The starting design was an antibody Fv set against a helical face of a rubrerythrin diiron-binding domain-containing protein from an unclassified Candidatus Omnitrophota bacterium. All structures and binding effects described here were computed, not measured.

Target sequence: MLDRHYKQLWETRFLKILESEKEAFLFYKYLIETNKNLLERTKAKPVLEQIMRDEASHARVACKLIRLVRRKKISEREGGNG

Starting design: VH: QVQLQESGPGLVAPSQSLSITCTVSGFYLEIHGVNWVRQPPGKGLEWLGMIWLDGDTAYNSALKSRLSISKDNSKSQVFLKMNSLHTDDTARYYCARERLSALDYWGQGTTLTVSS VL: DIVLTQSPASLSASVGETVTITCRASGNVDSVLAWYQQKQGKSPQLLVYYADNLADGVPSRFSGSGSGTQYSLKINSLQPEDFGSYYCQHNYDDPYTFGGGTKLEIK

Modelled complex:
Amino acid sequence: MLDRHYKQLWETRFLKILESEKEAFLFYKYLIETNKNLLERTKAKPVLEQIMRDEASHARVACKLIRLVRRKKISEREGGNG
Amino acid sequence: QVQLQESGPGLVAPSQSLSITCTVSGFYLEIHGVNWVRQPPGKGLEWLGMIWLDGDTAYNSALKSRLSISKDNSKSQVFLKMNSLHTDDTARYYCARERLSALDYWGQGTTLTVSS
Amino acid sequence: DIVLTQSPASLSASVGETVTITCRASGNVDSVLAWYQQKQGKSPQLLVYYADNLADGVPSRFSGSGSGTQYSLKINSLQPEDFGSYYCQHNYDDPYTFGGGTKLEIK
Repeated sequence: MLDRHYKQLWETRFLKILESEKEAFLFYKYLIETNKNLLERTKAKPVLEQIMRDEASHARVACKLIRLVRRKKISEREGGNG
Repeated sequence: QVQLQESGPGLVAPSQSLSITCTVSGFYLEIHGVNWVRQPPGKGLEWLGMIWLDGDTAYNSALKSRLSISKDNSKSQVFLKMNSLHTDDTARYYCARERLSALDYWGQGTTLTVSS
Repeated sequence: DIVLTQSPASLSASVGETVTITCRASGNVDSVLAWYQQKQGKSPQLLVYYADNLADGVPSRFSGSGSGTQYSLKINSLQPEDFGSYYCQHNYDDPYTFGGGTKLEIK
């Protein structure tokens, strides 16, 4: 009961984070694609591309956290390493 | 507009290998997982496996020794490989996009016939 | 692995009737359960995700319910376009699995 409650709470939090990181990735991709000329002149394009890649990396971490929360006996797996 | 399209060999002899390519458009493999599902003629859907956005994979327990899923994010392609084909592997093979822990877009599928 | 058992395997119904299809899981899937509709010769289409959320464009006469190991899909006031096959699927803990399917035919 209590353990399952925290599992569901954190799953929901990680799902929200995942969707937020996807939205951020799409936003920076949109900025890069719609401002190509300005970004090439100001040398800002590589910085925005790195930020976009960072958002994808954060989405990957959130995806891993969701999988970890959903797997059975997450506390037993961590404590079962002995 | 989200689209997925499977491309495969159609007819293959037993014991050979299957390679199917899923080409996607309207979304990015950096932020979406893709699942593979098959359907034998007149039968139900069977989950084969998936690749998550981070590149990790999971497989149907009964088929996992024969399956491999990989992707190329830059080409918008996901690949299914199945070794040691049997006539029982005759089916329509689908790829599908994962979103919100469900398969919200499916390709039209490609038929594989395994015949001696 | 979690096994999903759908019932009934087939049913006949008339336009205007209400039908319910059930999906029982051999283990808890925490409402991470989806329903798909497949018309003959076509790809499956998502109807419901997270047990009770309708996918975009799905008519309100469809509804999903359930929790834990017991789930249902209800179709109110059947229309001619609703005939076909229905599948449940969980995406909770890998490996994922589909139910055996339910074929809905016009009476």

Residues are numbered sequentially along each chain, and HC and LC mark the antibody's heavy and light chains. The HC's first loop lay over the target's Phe25 and Leu26, and its second covered the stretch from Ala59 to Arg67. The HC's third loop reached the target's Glu19 and joined the LC around Arg70, while the LC also met Lys7, Leu15 and Arg71.

## Variant 1: four sites across both chains

This variant changed HC tyrosine 28 to phenylalanine, HC histidine 32 to alanine, HC arginine 99 to lysine and LC asparagine 91 to leucine. On the target, Tyr28 had rested against Phe25, Leu26 and Lys29, and His32 had grazed Lys22. Arg99 had formed a salt bridge with target Glu19, and Asn91's backbone a hydrogen bond with target Arg70.

Together, the mutations were predicted to diminish binding sharply. The model found no reliable pose, and no single change could be blamed.

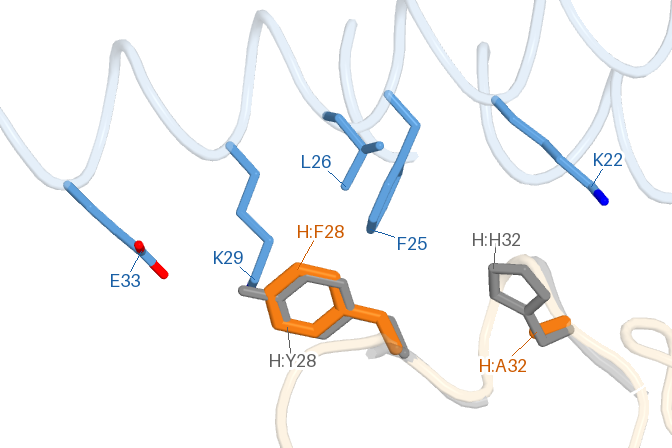
HC tyrosine 28 to phenylalanine and histidine 32 to alanine near target Lys22, Phe25 and Leu26, with old side chains gray, new ones orange and target residues blue. The close-ups each come from a single predicted structure, whose polar contacts are dashed; the text goes by what most predictions agree on, which may be fewer bonds.

## Variant 2: HC 28 and 31, LC 30 and 92

HC tyrosine 28 went to tryptophan, HC isoleucine 31 to valine, LC aspartate 30 to leucine and LC tyrosine 92 to phenylalanine. Both HC residues had touched the target's Phe25 and Leu26. Asp30 had brushed target Arg4 and Gln8, while Tyr92 had hydrogen-bonded to target Lys7 and leaned on Arg70.

By the model, this variant was far less likely to bind, and its placement was uncertain. Reshaped hydrophobic contacts or lost polar groups could each have contributed.

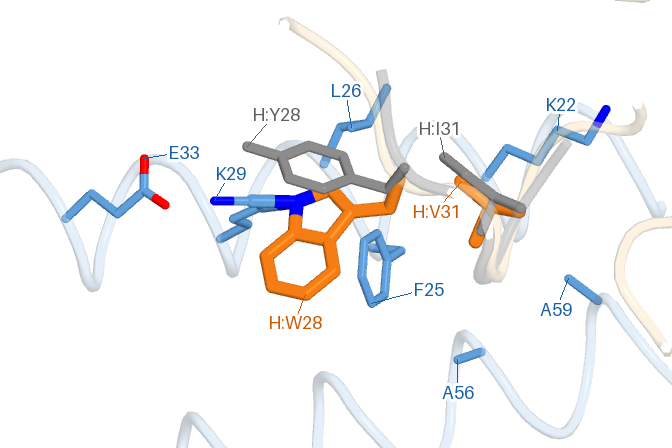
HC tyrosine 28 to tryptophan and isoleucine 31 to valine, beside target Phe25, Leu26 and Lys29.

## Variant 3: arginine at HC 31

HC isoleucine 31, which nestled against the target's Lys22, Phe25 and Leu26, was mutated to arginine. Predicted binding fell steeply, leaving no dependable pose. A long cation probably suited neither the greasy patch nor the neighboring lysine.

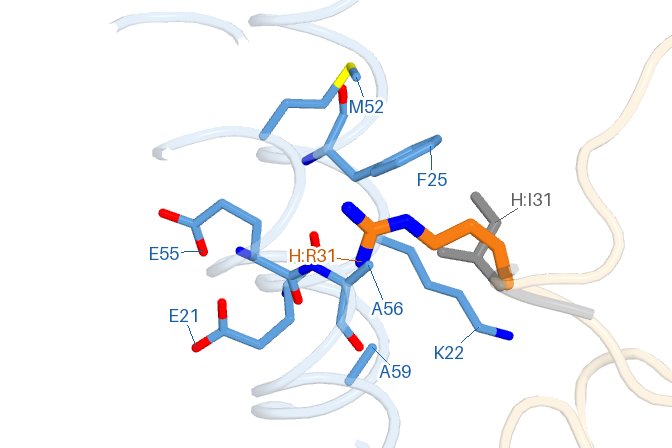
HC isoleucine 31 to arginine, laid onto the earlier pose near target Lys22 and Phe25.

## Variant 4: tyrosine at HC 31

The same patch was tested by changing HC isoleucine 31 to tyrosine. This too was predicted to diminish binding greatly, with no clear docking position. Since tyrosine is uncharged, the two results suggested a site with little room for larger side chains.

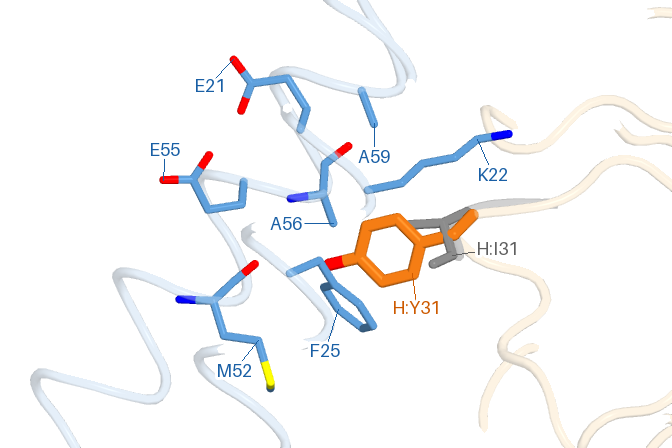
HC isoleucine 31 to tyrosine, laid onto the earlier pose near target Lys22, Phe25 and Ala59.

## Variant 5: HC 101

HC serine 101, a hydrogen-bond partner of the target's Arg70, was changed to tyrosine. The model judged binding much less likely and could not settle on a complex. The ring may have crowded the site while carrying the hydroxyl out of reach.

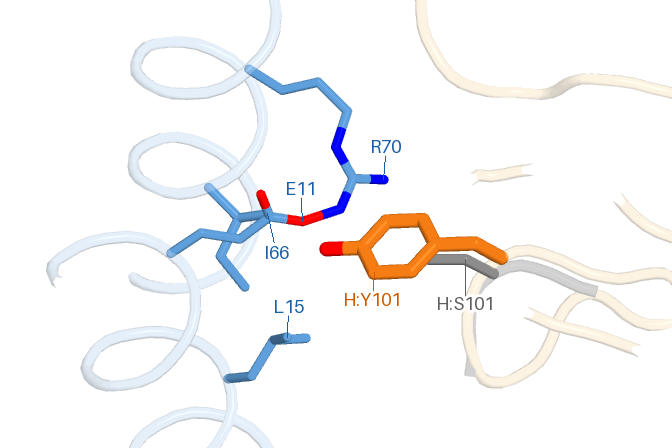
HC serine 101 to tyrosine, among target Glu11, Leu15, Ile66 and Arg70.

## Variant 6: HC 56 and 101, LC 50 and 92

The mutations were HC aspartate 56 to leucine, HC serine 101 to alanine, LC tyrosine 50 to valine and LC tyrosine 92 to phenylalanine. Asp56 had formed a salt bridge with target Arg67. Ser101 and Tyr50 had hydrogen-bonded to target Arg70, and Tyr92 to target Lys7.

A large drop in binding was predicted, and no trustworthy pose emerged. Every change removed a polar group facing a basic residue, a plausible collective cause.

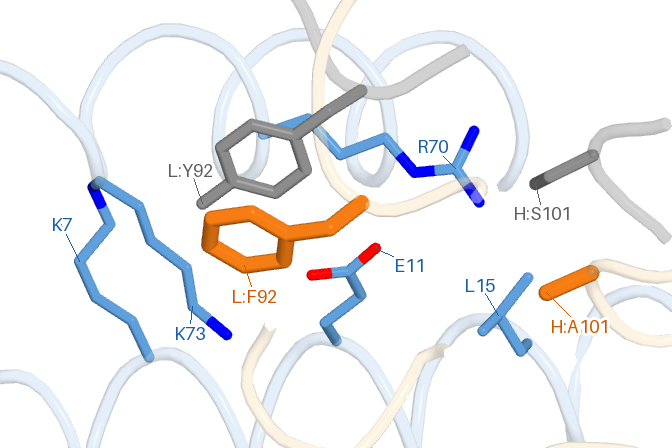
LC tyrosine 92 to phenylalanine and HC serine 101 to alanine, near target Lys7, Glu11 and Arg70.

## Variant 7: HC 54

HC aspartate 54 lay against the target's Arg60 and Lys64 and formed a salt bridge with Arg67. Changing it to asparagine made the design far less likely to bind, by the model, with no convincing pose. Asparagine keeps nearly the same shape, so the missing negative charge was the likely cause.

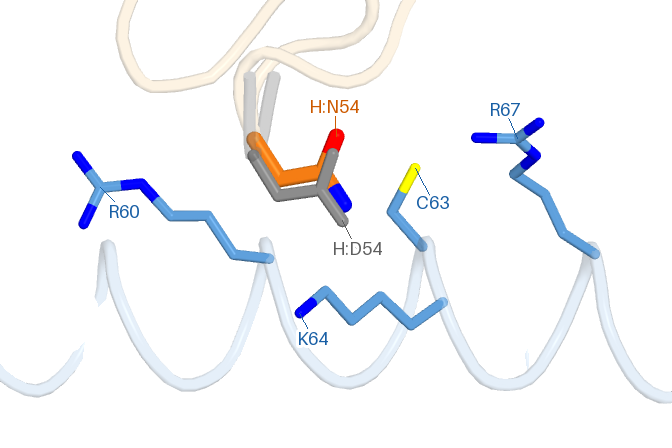
HC aspartate 54 to asparagine, beside target Arg60, Lys64 and Arg67.

## Variant 8: LC 94

LC aspartate 94, paired with the target's Arg71, became phenylalanine. The mutation was predicted to diminish binding severely, and the complex could not be placed reliably. An aromatic ring can stack on arginine, but here it apparently could not replace a salt bridge.

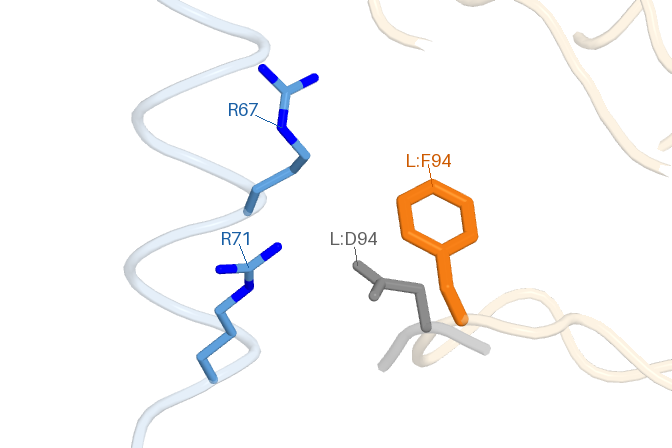
LC aspartate 94 to phenylalanine, near target Arg67 and Arg71.

## Variant 9: LC 28

LC asparagine 28, which only skimmed the target's Arg4, was changed to tyrosine. This was predicted to boost binding, and the variant became the best design so far. The tyrosine lay against Arg4 and hydrogen-bonded to target Gln8. Its longer reach probably extended the interface at an underused edge.

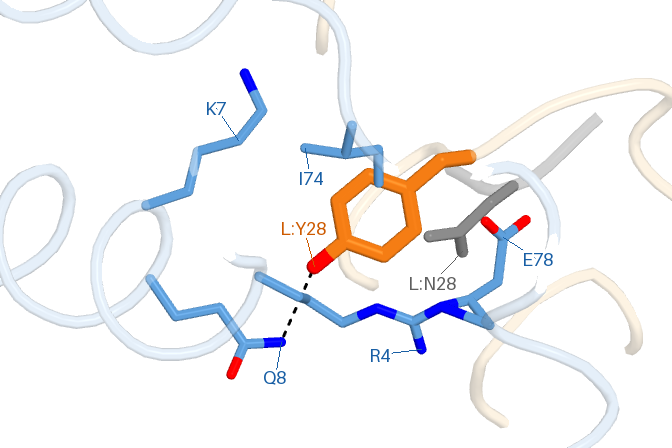
LC asparagine 28 to tyrosine, near target Arg4, Gln8 and Ile74.

## Variant 10: HC 56

With LC Tyr28 in place, HC aspartate 56, a salt-bridge partner of target Arg67, was mutated to tyrosine. By the model, the variant was less likely to bind, and it was set aside.

The ring touched target Arg67 and Arg71 and hydrogen-bonded to the latter. HC Trp52 and LC Tyr92 gained contacts, while LC Tyr50 lost its hydrogen bond to target Arg70. The gains apparently did not repay the lost charge pairing.

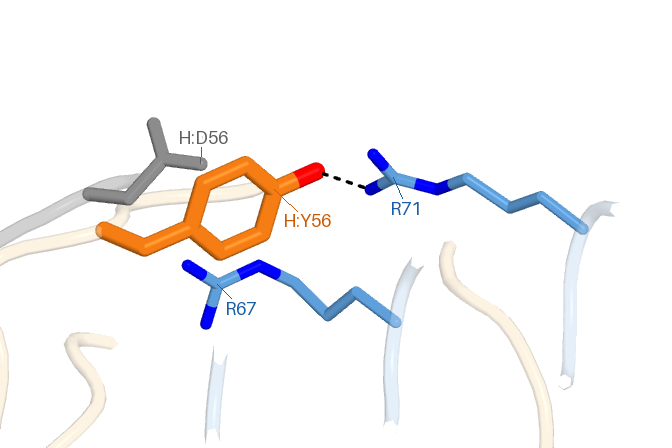
HC aspartate 56 to tyrosine, beside target Arg67 and Arg71.

## Variant 11: LC 92

LC tyrosine 92, which hydrogen-bonded to target Lys7 and rested on Arg70, was changed to glutamine. Predicted binding diminished relative to the best design so far. Glutamine bonded to the backbone of Arg70, and LC Tyr50 regained contact with target Leu15. Losing the ring and the link to Lys7 probably cost more in this setting.

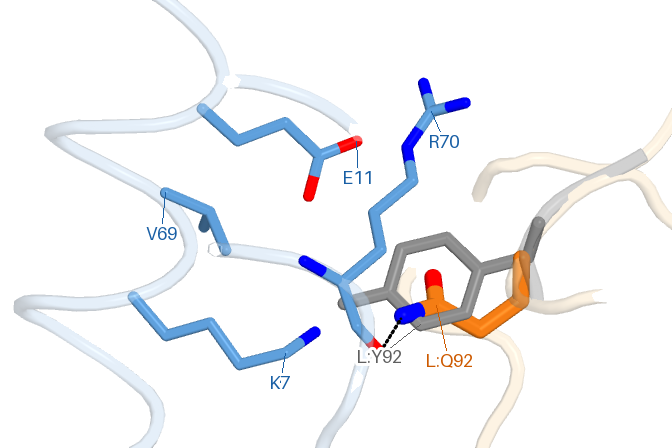
LC tyrosine 92 to glutamine, among target Lys7, Glu11 and Arg70.

## Variant 12: LC 93

LC aspartate 93 touched the target's Arg71 without forming a salt bridge. Its mutation to threonine made binding more likely, by the model, and was carried forward alongside LC Tyr28. Threonine settled against target Arg70 instead. An unpaired carboxylate is costly to shield from water, so a small neutral residue may have fitted more easily.

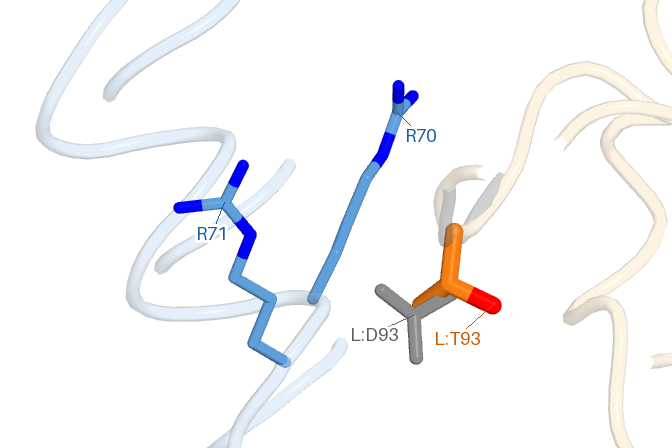
LC aspartate 93 to threonine, next to target Arg70 and Arg71.

## Variant 13: HC 56 with LC Thr93

HC aspartate 56 to tyrosine was tried on the updated design, where the aspartate still paired with target Arg67. Once more it was predicted to diminish binding, and it was not kept. Tyrosine lay along Arg67 and hydrogen-bonded to target Arg71, while HC Trp52 reached target Ile66 and HC Asp54 reached Cys63. Again, the missing salt bridge seemed to outweigh the additions.

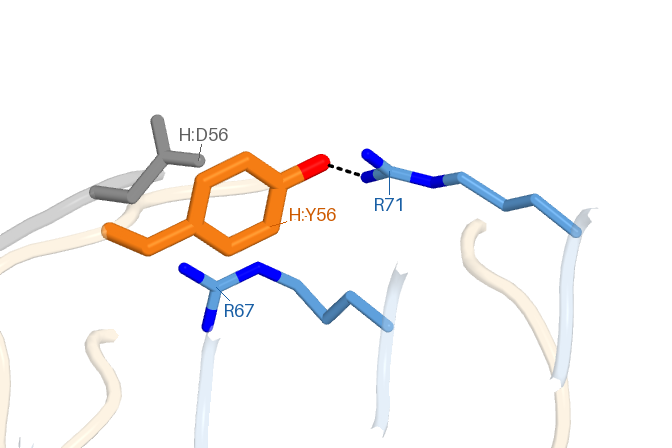
HC aspartate 56 to tyrosine, with target Arg67 and Arg71.

## Variant 14: HC 52, 56 and 99, LC 92

This variant combined HC tryptophan 52 to aspartate, HC aspartate 56 to tyrosine, HC arginine 99 to asparagine and LC tyrosine 92 to glutamine. Trp52 had covered target Cys63 and Arg67, and Asp56 had paired with Arg67. Arg99 by now made only glancing contact with target Glu19. Tyr92 had bonded to target Lys7 and touched Glu11 and Arg70.

The combination was predicted to boost binding and became the best design so far, although two of its mutations had been unfavorable alone.

Asp52 formed a salt bridge with target Arg67, while Tyr56 lay along that arginine and hydrogen-bonded to Arg71. Asn99 hydrogen-bonded to target Lys22, and Gln92 rested on Arg70. LC Asp30 gained a salt bridge with target Arg4, though it and LC Tyr28 lost their bonds to Gln8. Plausibly Asp52 took over the charge pairing, freeing position 56 for a ring, but no variant isolated that effect.

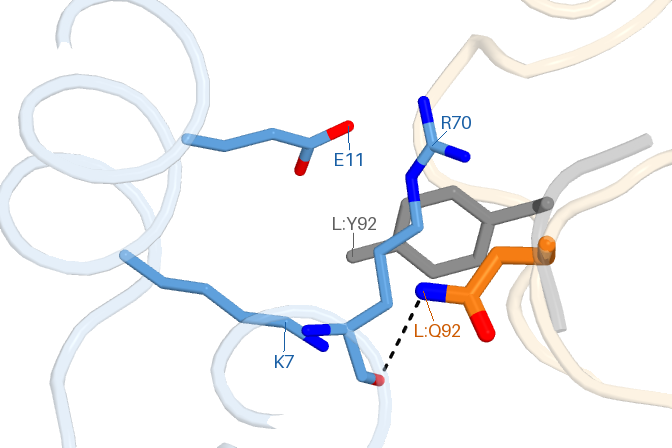
LC tyrosine 92 to glutamine, near target Lys7, Glu11 and Arg70.

## Variant 15: HC 53

HC leucine 53, seated against the target's Ala59, Arg60 and Cys63, was changed to tyrosine. The model made this variant far less likely to bind and gave no credible pose. The ring was probably too large for a site that leucine already filled.

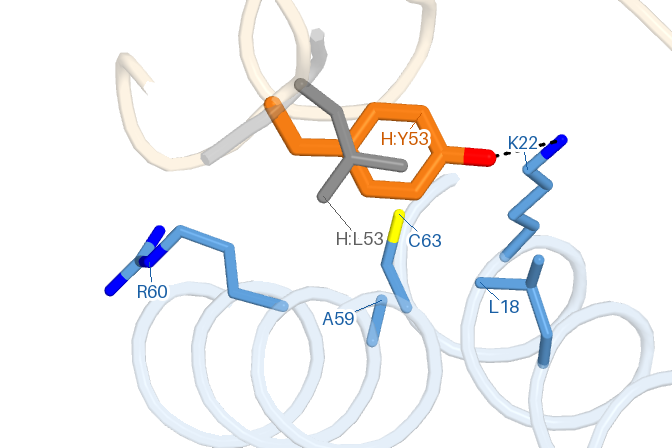
HC leucine 53 to tyrosine, near target Ala59, Arg60 and Cys63.

## What the target asked of a binder

Variant 14 was the overall best, with a confidently modelled interface and far better predicted binding than the start. It carried HC Asp52, Tyr56 and Asn99, and LC Tyr28, Gln92 and Thr93.

Final design: VH: QVQLQESGPGLVAPSQSLSITCTVSGFYLEIHGVNWVRQPPGKGLEWLGMIDLDGYTAYNSALKSRLSISKDNSKSQVFLKMNSLHTDDTARYYCARENLSALDYWGQGTTLTVSS VL: DIVLTQSPASLSASVGETVTITCRASGYVDSVLAWYQQKQGKSPQLLVYYADNLADGVPSRFSGSGSGTQYSLKINSLQPEDFGSYYCQHNQTDPYTFGGGTKLEIK

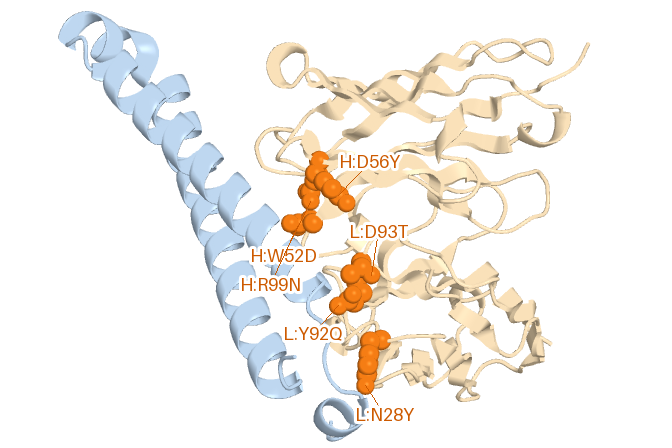
The final complex, with the target pale blue, the binder pale orange and side chains that differ from the start as orange spheres.

The predictions favored carboxylates paired with the target's arginines: HC Asp54 and a second acid, at HC 52 or 56, for Arg67, and LC Asp94 for Arg71. Around target Arg70 they favored small neutral side chains, namely HC Ser101 and LC Thr93. They also favored aliphatic residues at HC 31, against target Phe25 and Leu26, and at HC 53, against Ala59 and Cys63. A tyrosine helped at the rim, where LC 28 met target Arg4.

The changes to avoid, by the model, were bulkier side chains at HC 31, 53 or 101 and the removal of a salt bridge to Arg67 or Arg71 without a replacement. HC Tyr56 and LC Gln92 were favored only within the combination that included HC Asp52 and Asn99.